# Changing a nanobody against biotin carboxyl carrier protein

A tyrosine on one strand of the target, a bacterial biotin carboxyl carrier protein of acetyl-CoA carboxylase, meets every binding loop of the starting nanobody. Beside it lie acidic side chains, a lysine and a proline-rich loop.

Target: MSTMNAQLPGVFYRRPTPDHAPFVEVGGKVEPGQTIALIEVMKTYNEVKADRSGTVSRILLDDGDEVEAGQGIVEVDEV

Starting nanobody: QVQLVESGGGLVQPGRSLRLSCAASGYTVSQITMAWYRQAPGKQRELVASILPSGTTYYADSVKGRFTISRDNGKNTVYLQMNSLKPEDTAVYYCNVPWDDYWGQGTQVTVSS

In silico complex, binder last:
Amino acid sequence: MSTMNAQLPGVFYRRPTPDHAPFVEVGGKVEPGQTIALIEVMKTYNEVKADRSGTVSRILLDDGDEVEAGQGIVEVDEV
Amino acid sequence: QVQLVESGGGLVQPGRSLRLSCAASGYTVSQITMAWYRQAPGKQRELVASILPSGTTYYADSVKGRFTISRDNGKNTVYLQMNSLKPEDTAVYYCNVPWDDYWGQGTQVTVSS
Repeated sequence: MSTMNAQLPGVFYRRPTPDHAPFVEVGGKVEPGQTIALIEVMKTYNEVKADRSGTVSRILLDDGDEVEAGQGIVEVDEV
Repeated sequence: QVQLVESGGGLVQPGRSLRLSCAASGYTVSQITMAWYRQAPGKQRELVASILPSGTTYYADSVKGRFTISRDNGKNTVYLQMNSLKPEDTAVYYCNVPWDDYWGQGTQVTVSS
């Protein structure tokens, strides 16, 4: 199990729009380069990309939560 | 000041195509997520398509394979190409900057014989 961290501070979103399914969900698989979240800084949306493969075990933040650089956002069970 | 202006709607026959445009000001379209929603009479507004800053796109199941969202960063404009239109696509179409709750005025699309 490992944790992927935010690289930027800002406002966290786990989905592209309020009406879309999340980028990833618990039990879903992720691959390097896959978008897992957005972090808004001012009027810029920054995509957070997975850097490893695995199965998502936890999503640590929700839409609209503030996040700090280095803060964990997604836990992954690597295989 | 943020402003979103939709255009390109109209009356078309089933099976035809239309291209909608959303001109944006106050944002740089390549730096934000943009979305198209639609609302038919008596129905809730529904997500149609979205495009991320990277260019990654998402579509509602009802429009996959028929609609394409794109953008022209030089014109600061987002597009919705609608092919193989069906009567059930009849709606007012809106562009939107998700999470920031900015909406255009909408453009009517009517698909009818």

All structures and shifts in binding described here come from computation, not experiment. Numbering runs sequentially along each chain, without an antibody scheme. Every candidate alters the nanobody and is compared with the incumbent, the best design so far.

1. What follows from isoleucine in place of Thr33 in CDR1 and glutamate in place of Asp100 in CDR3? The threonine rests on the target's Tyr45, while the aspartate hydrogen-bonds to it near the like-charged Glu40. The pair is expected to help, and this candidate becomes the incumbent. Ile33 reaches target Leu38 as well as Tyr45, and Glu100 keeps the aspartate's contacts, though binder Gly26 loses a backbone hydrogen bond to target Lys43. Better coverage of a nonpolar patch is a plausible cause, but neither change is tested alone.

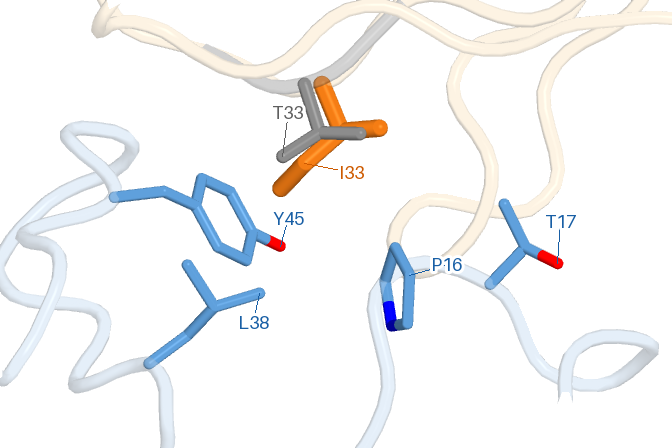
Isoleucine in place of Thr33 near target Leu38 and Tyr45, with the old side chain gray, the new one orange and target residues blue. Each close-up shows one of several predicted models, with close polar atoms joined by dashes; some don't hold up in repeat predictions, and the text doesn't count them.

2. How does leucine in place of Ile32 fare, with serine in place of Pro53 in CDR2? Both original residues lie against the target's Tyr45. These changes are expected to hurt. Leu32 only grazes the target, Ser53 hydrogen-bonds to the Tyr45 backbone, and binder Gln31 leaves target Thr44. Looser packing around the tyrosine probably outweighs both that bond and a new salt bridge from binder Glu100 to target Lys43.

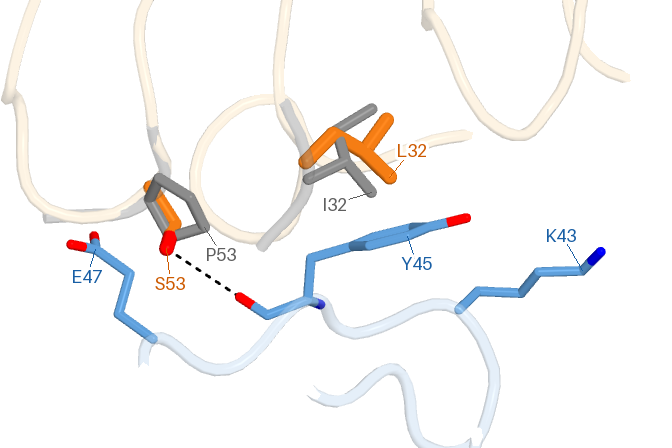
Serine in place of Pro53 and leucine in place of Ile32, with target Lys43, Tyr45 and Glu47.

3. What about phenylalanine in place of Tyr58 in CDR2, plus aspartate in place of Glu100? The tyrosine covers target Pro16, His20 and Phe23, and the glutamate hydrogen-bonds to Tyr45. The incumbent stays, since this pair is expected to hurt. Phe58 keeps the same partners and Asp100 adds a salt bridge to target Lys43, while binder Tyr27 loses touch with that lysine. The contacts offer no clear explanation.

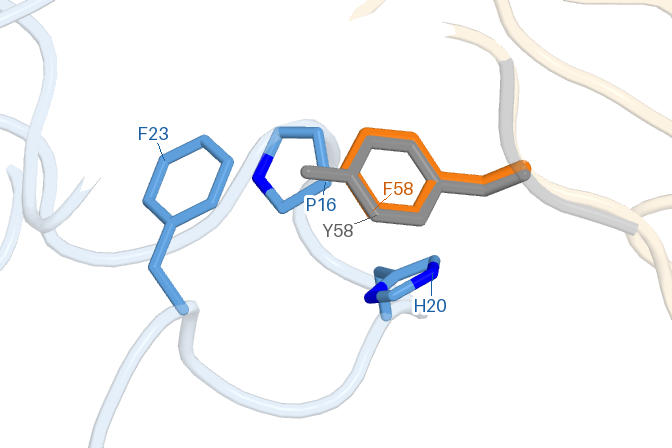
Phenylalanine in place of Tyr58, with target Pro16, His20 and Phe23.

4. Suppose there is isoleucine in place of Tyr27, histidine in place of Gln31 and glycine in place of Ser54: what then? In CDR1, Tyr27 leans on target Lys43, and Gln31 touches Thr44 and pairs backbone to backbone with Tyr45. In CDR2, Ser54 hydrogen-bonds to target Glu47. Together the changes are expected to help, and all are carried forward. His31 preserves the glutamine's contacts, Gly54 retains only the backbone bond, and Ile27 has no lasting partner. The lost contacts seem dispensable, but the gain is unexplained.

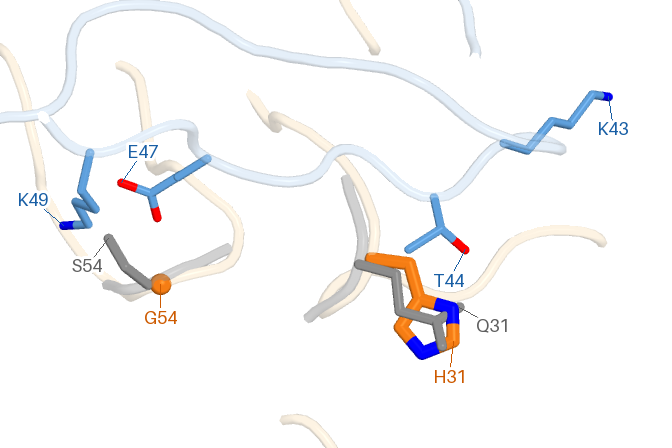
Histidine in place of Gln31 and glycine in place of Ser54, with target Lys43, Thr44 and Glu47.

5. What happens in CDR2 with arginine in place of Leu52 and serine in place of Thr56? The leucine sits against target Pro16, Phe23 and Glu47, and the threonine just brushes Glu47. This combination is expected to hurt. Arg52 keeps those partners and forms a salt bridge with Glu47, while Ser56 makes no stable contact. Binder Leu47 loses target Thr17 and His20, and binder Tyr58 loses Pro16, so the long arginine may unsettle its neighbours.

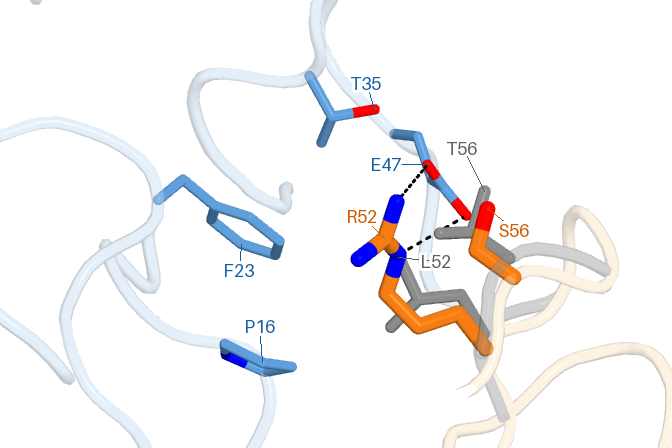
Arginine in place of Leu52 and serine in place of Thr56, with target Pro16, Phe23 and Glu47.

6. How does CDR3 respond to valine in place of Pro98, tyrosine in place of Trp99 and alanine in place of Tyr102? Pro98 touches target Thr17, and Tyr102 skims Lys43. Trp99 nestles among target Tyr13, Arg15, Thr17, Pro18, Tyr45 and Asp63, hydrogen-bonding to the backbone of Arg15 and Pro16. The set is expected to hurt. Val98 still meets Thr17, but Ala102 has no partner, and Tyr99 gives up Asp63, the packing on Arg15 and the bond to Pro16. The smaller ring probably fills this space less well.

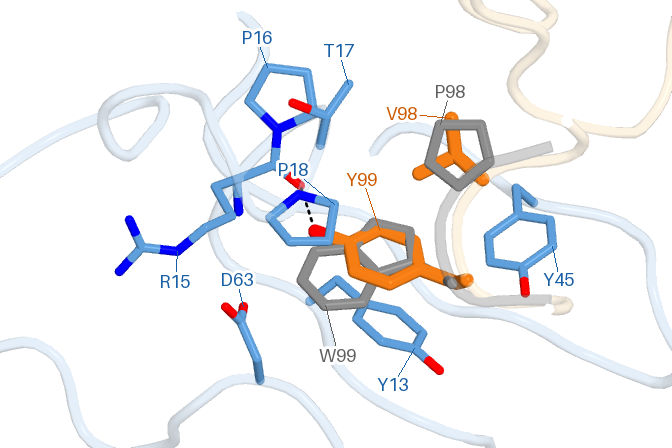
Tyrosine in place of Trp99 and valine in place of Pro98, with target Tyr13, Arg15 through Pro18, Tyr45 and Asp63.

7. Consider arginine in place of Thr56 and arginine in place of Tyr102: what do they do? The originals make only glancing contact with target Glu47 and Lys43, respectively. Both are expected, taken together, to hurt. Neither arginine finds a lasting partner, even on this acidic target, and so little contact is lost that the cause remains unclear.

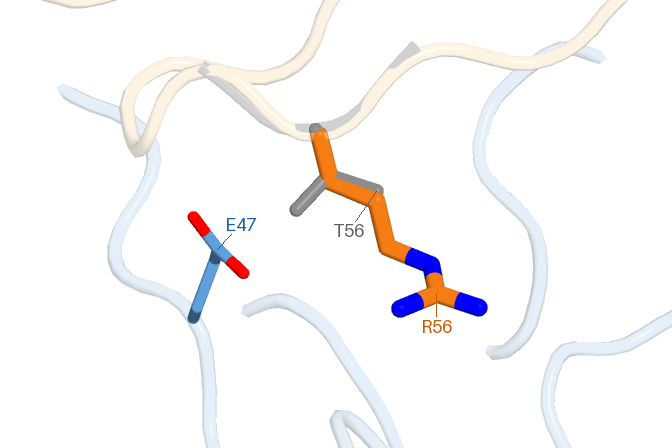
Arginine in place of Thr56, with target Glu47.

8. What comes of lysine in place of His31, leucine in place of Pro53 and arginine in place of Trp99? All the originals contact the target's Tyr45, and the tryptophan also grips the loop around Pro16. The changes are expected to hurt badly. No reliable bound arrangement emerges, so new contacts cannot be described. Losing the broad indole ring is a likely contributor, though the blame cannot be divided.

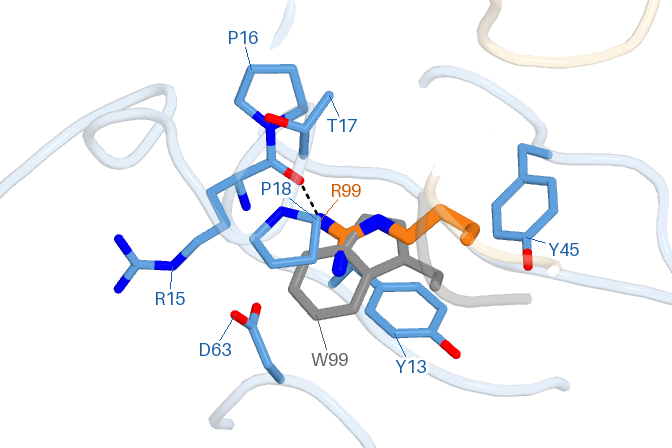
Arginine in place of Trp99, with target Tyr13, Pro16, Tyr45 and Asp63.

9. Does it matter if there is isoleucine in place of Leu52 and isoleucine in place of Tyr102? The leucine touches target Pro16, Phe23 and Glu47, and the tyrosine is at the edge of Lys43. Predicted binding is essentially unchanged, and the incumbent remains. Ile52 keeps only Glu47, Ile102 has no regular contact, and binder Glu100 stops packing against target Tyr45. These contacts appear to be worth little here.

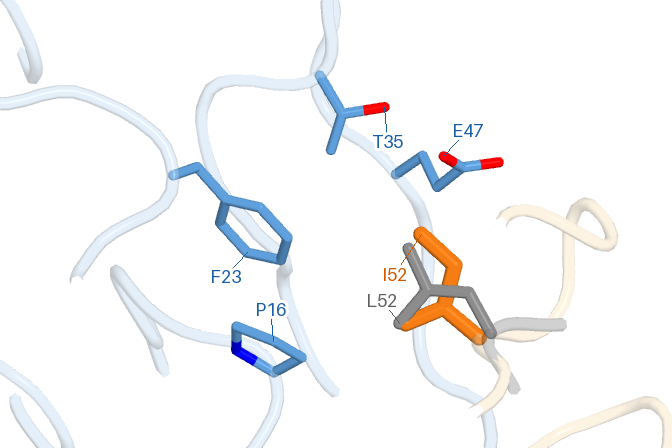
Isoleucine in place of Leu52, with target Pro16, Phe23 and Glu47.

10. What is the effect of serine in place of Tyr58, glutamine in place of Trp99 and proline in place of Glu100? Both aromatic residues contact the target's loop around Pro16, and the glutamate hydrogen-bonds to Tyr45. This candidate's changes are expected to hurt severely. Its placement on the target is uncertain. Removing both rings while constraining the CDR3 backbone with proline may take away too much support.

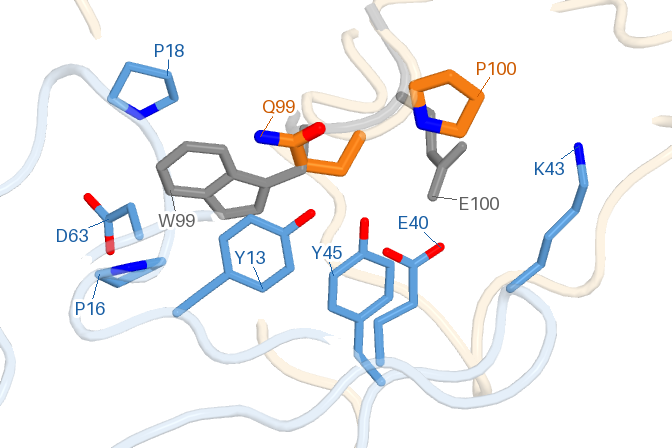
Glutamine in place of Trp99 and proline in place of Glu100, with target Tyr13, Pro16, Glu40 and Tyr45.

11. And glycine in place of Pro53, arginine in place of Glu100 and tryptophan in place of Tyr102? Pro53 and Glu100 touch target Tyr45, the latter close to Glu40, while Tyr102 hardly reaches Lys43. The trio is expected to hurt greatly, and the complex cannot be modelled with confidence. Arginine might relieve repulsion from Glu40, but it would also lie near the positive Lys43, and glycine may loosen CDR2.

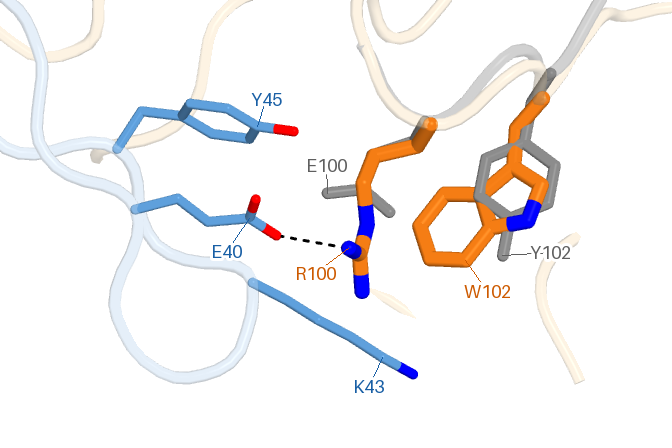
Arginine in place of Glu100 and tryptophan in place of Tyr102, with target Glu40, Lys43 and Tyr45.

12. How does CDR2 take glutamine in place of Ser50 and arginine in place of Pro53? The serine lightly touches target Thr17, and the proline rests on Tyr45. They are expected to hurt by a wide margin, leaving no trustworthy docked structure. A long, charged side chain may fit poorly where the compact proline sat, although the glutamine could share responsibility.

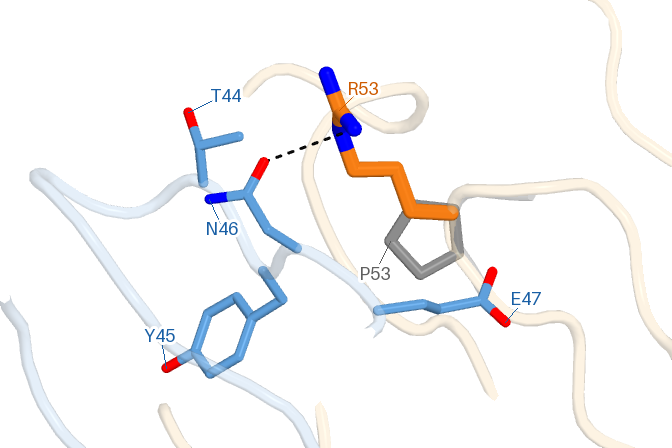
Arginine in place of Pro53, with target Thr44, Tyr45 and Glu47.

13. What results from asparagine in place of Ile33 and tryptophan in place of Tyr58? The isoleucine covers target Leu38 and Tyr45, and the tyrosine covers Pro16, His20 and Phe23. This pairing is expected to hurt a great deal. Asn33 trades its packing for a hydrogen bond to the Pro16 backbone, while Trp58 touches and hydrogen-bonds to His20 alone. Polar bonds seem a poor substitute for the lost nonpolar cover.

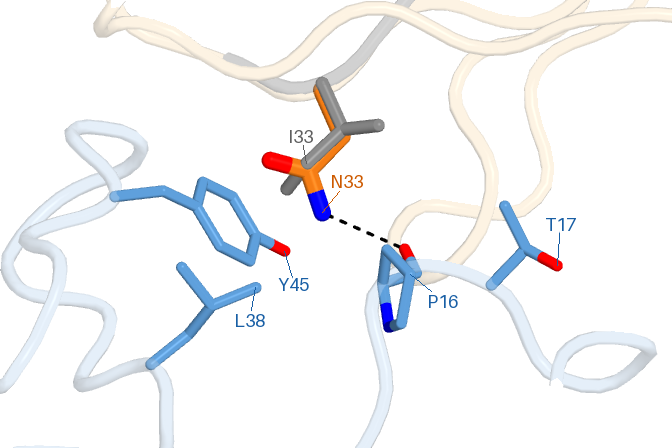
Asparagine in place of Ile33, with target Pro16, Leu38 and Tyr45.

14. Where does isoleucine in place of Leu52 lead when joined by leucine in place of Glu100? Leu52 contacts target Pro16, Phe23 and Glu47, and Glu100 hydrogen-bonds to Tyr45 near Glu40. The changes are expected to hurt, despite some added contacts elsewhere. Ile52 again keeps only Glu47, and Leu100 lies against Lys43 and Tyr45 without the hydrogen bond. Since candidate 9 tolerated Ile52, suspicion falls on the leucine: that bond may be worth more than escaping the like charge.

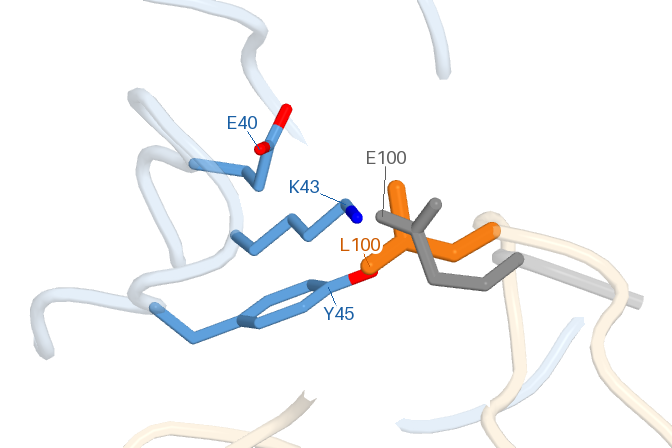
Leucine in place of Glu100, with target Glu40, Lys43 and Tyr45.

15. What about histidine in place of Ser50, with aspartate in place of Tyr58? The serine scarcely meets target Thr17, whereas the tyrosine spans Pro16, His20 and Phe23. The pair is expected to help, making this the new incumbent. His50 presses against Pro16, Thr17 and His20, Asp58 hydrogen-bonds to His20, and binder Leu52 lets go of Pro16. The changes may cooperate, with the new ring taking over much of the surface that the old one vacates.

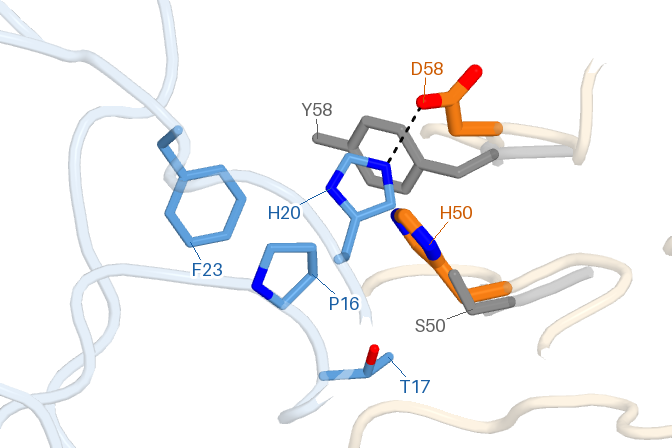
Aspartate in place of Tyr58 and histidine in place of Ser50, with target Pro16, Thr17, His20 and Phe23.

16. How do leucine in place of Ile32 and leucine in place of Ile33 compare? Both isoleucines touch target Tyr45, and Ile33 also touches Leu38. These swaps are expected to hurt. Leu32 stays on Tyr45, but Leu33 leaves it for Pro16 while keeping Leu38. Binder His50 loses target Thr17, and binder Tyr102 loses the hydrogen bond it makes to target Lys43 in the incumbent. The side chains weigh the same, so branching and fit probably account for the difference.

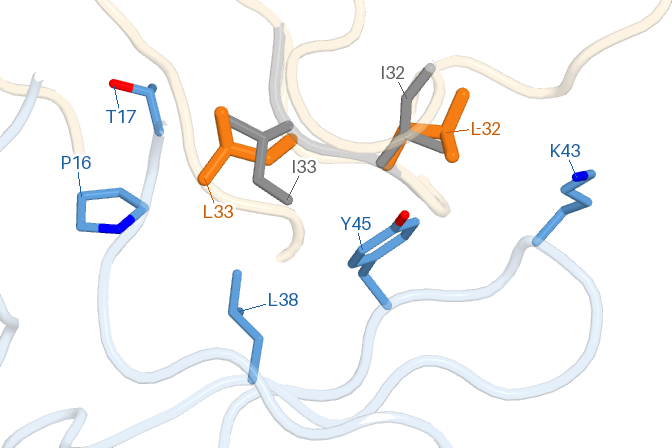
Leucine in place of Ile33 and of Ile32, with target Pro16, Leu38 and Tyr45.

17. What follows from leucine in place of Pro53 and arginine in place of Tyr102? The proline lies on target Tyr45, and the tyrosine hydrogen-bonds to Lys43. The combination is expected to hurt heavily. Leu53 still meets Tyr45, but Arg102 has no stable partner, and binder Leu47 in the framework loses target Thr17 and Asp19. Proline may hold a loop shape that leucine cannot, and the lost hydrogen bond may add to the cost.

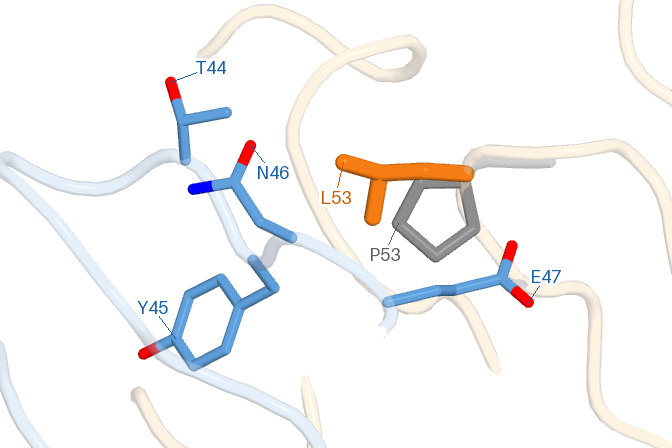
Leucine in place of Pro53, with target Thr44, Tyr45 and Glu47.

The best design is candidate 15, which also carries the changes from candidates 1 and 4. Its interface is modelled with confidence, and its predicted binding is far better than the starting nanobody's.

Final nanobody: QVQLVESGGGLVQPGRSLRLSCAASGITVSHIIMAWYRQAPGKQRELVAHILPGGTTDYADSVKGRFTISRDNGKNTVYLQMNSLKPEDTAVYYCNVPWEDYWGQGTQVTVSS

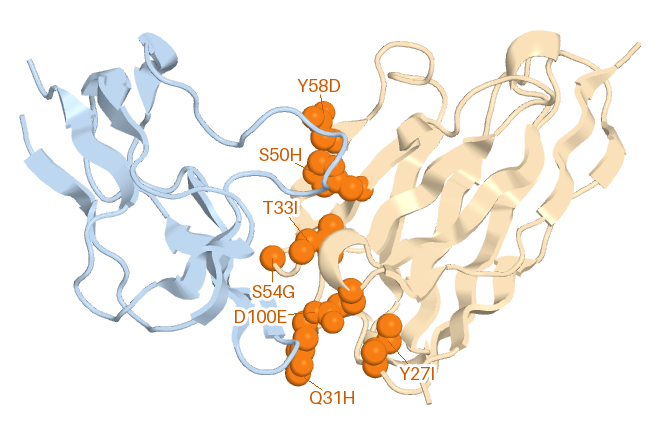
The final complex, with the target pale blue, the binder pale orange and side chains that differ from the start as orange spheres.

## What the predictions favor

Because changes always came in groups, single-position preferences are inferences. The predictions favor surrounding the target's Tyr45 with compact nonpolar side chains: binder Ile32, Pro53 and Ile33, which also covers target Leu38. Binder Glu100 supplies a hydrogen bond to that tyrosine, and His31 pairs with its backbone.

The target's loop from Arg15 to His20 calls for a large aromatic hydrogen-bond donor, binder Trp99, and for the ring of His50 paired with a short, polar Asp58. Framework Tyr37 and Leu47 support this side, both contacting target Asp19. At the margins, binder position 27 needs no contact, glycine suffices at 54, and 52 accepts leucine or isoleucine.

The predictions argue against replacing Trp99 or Pro53, putting leucine at 32 or 33, or making 33 polar. They also discourage adding arginine simply because the target is acidic: every candidate that does so fares worse, even when it gains a salt bridge.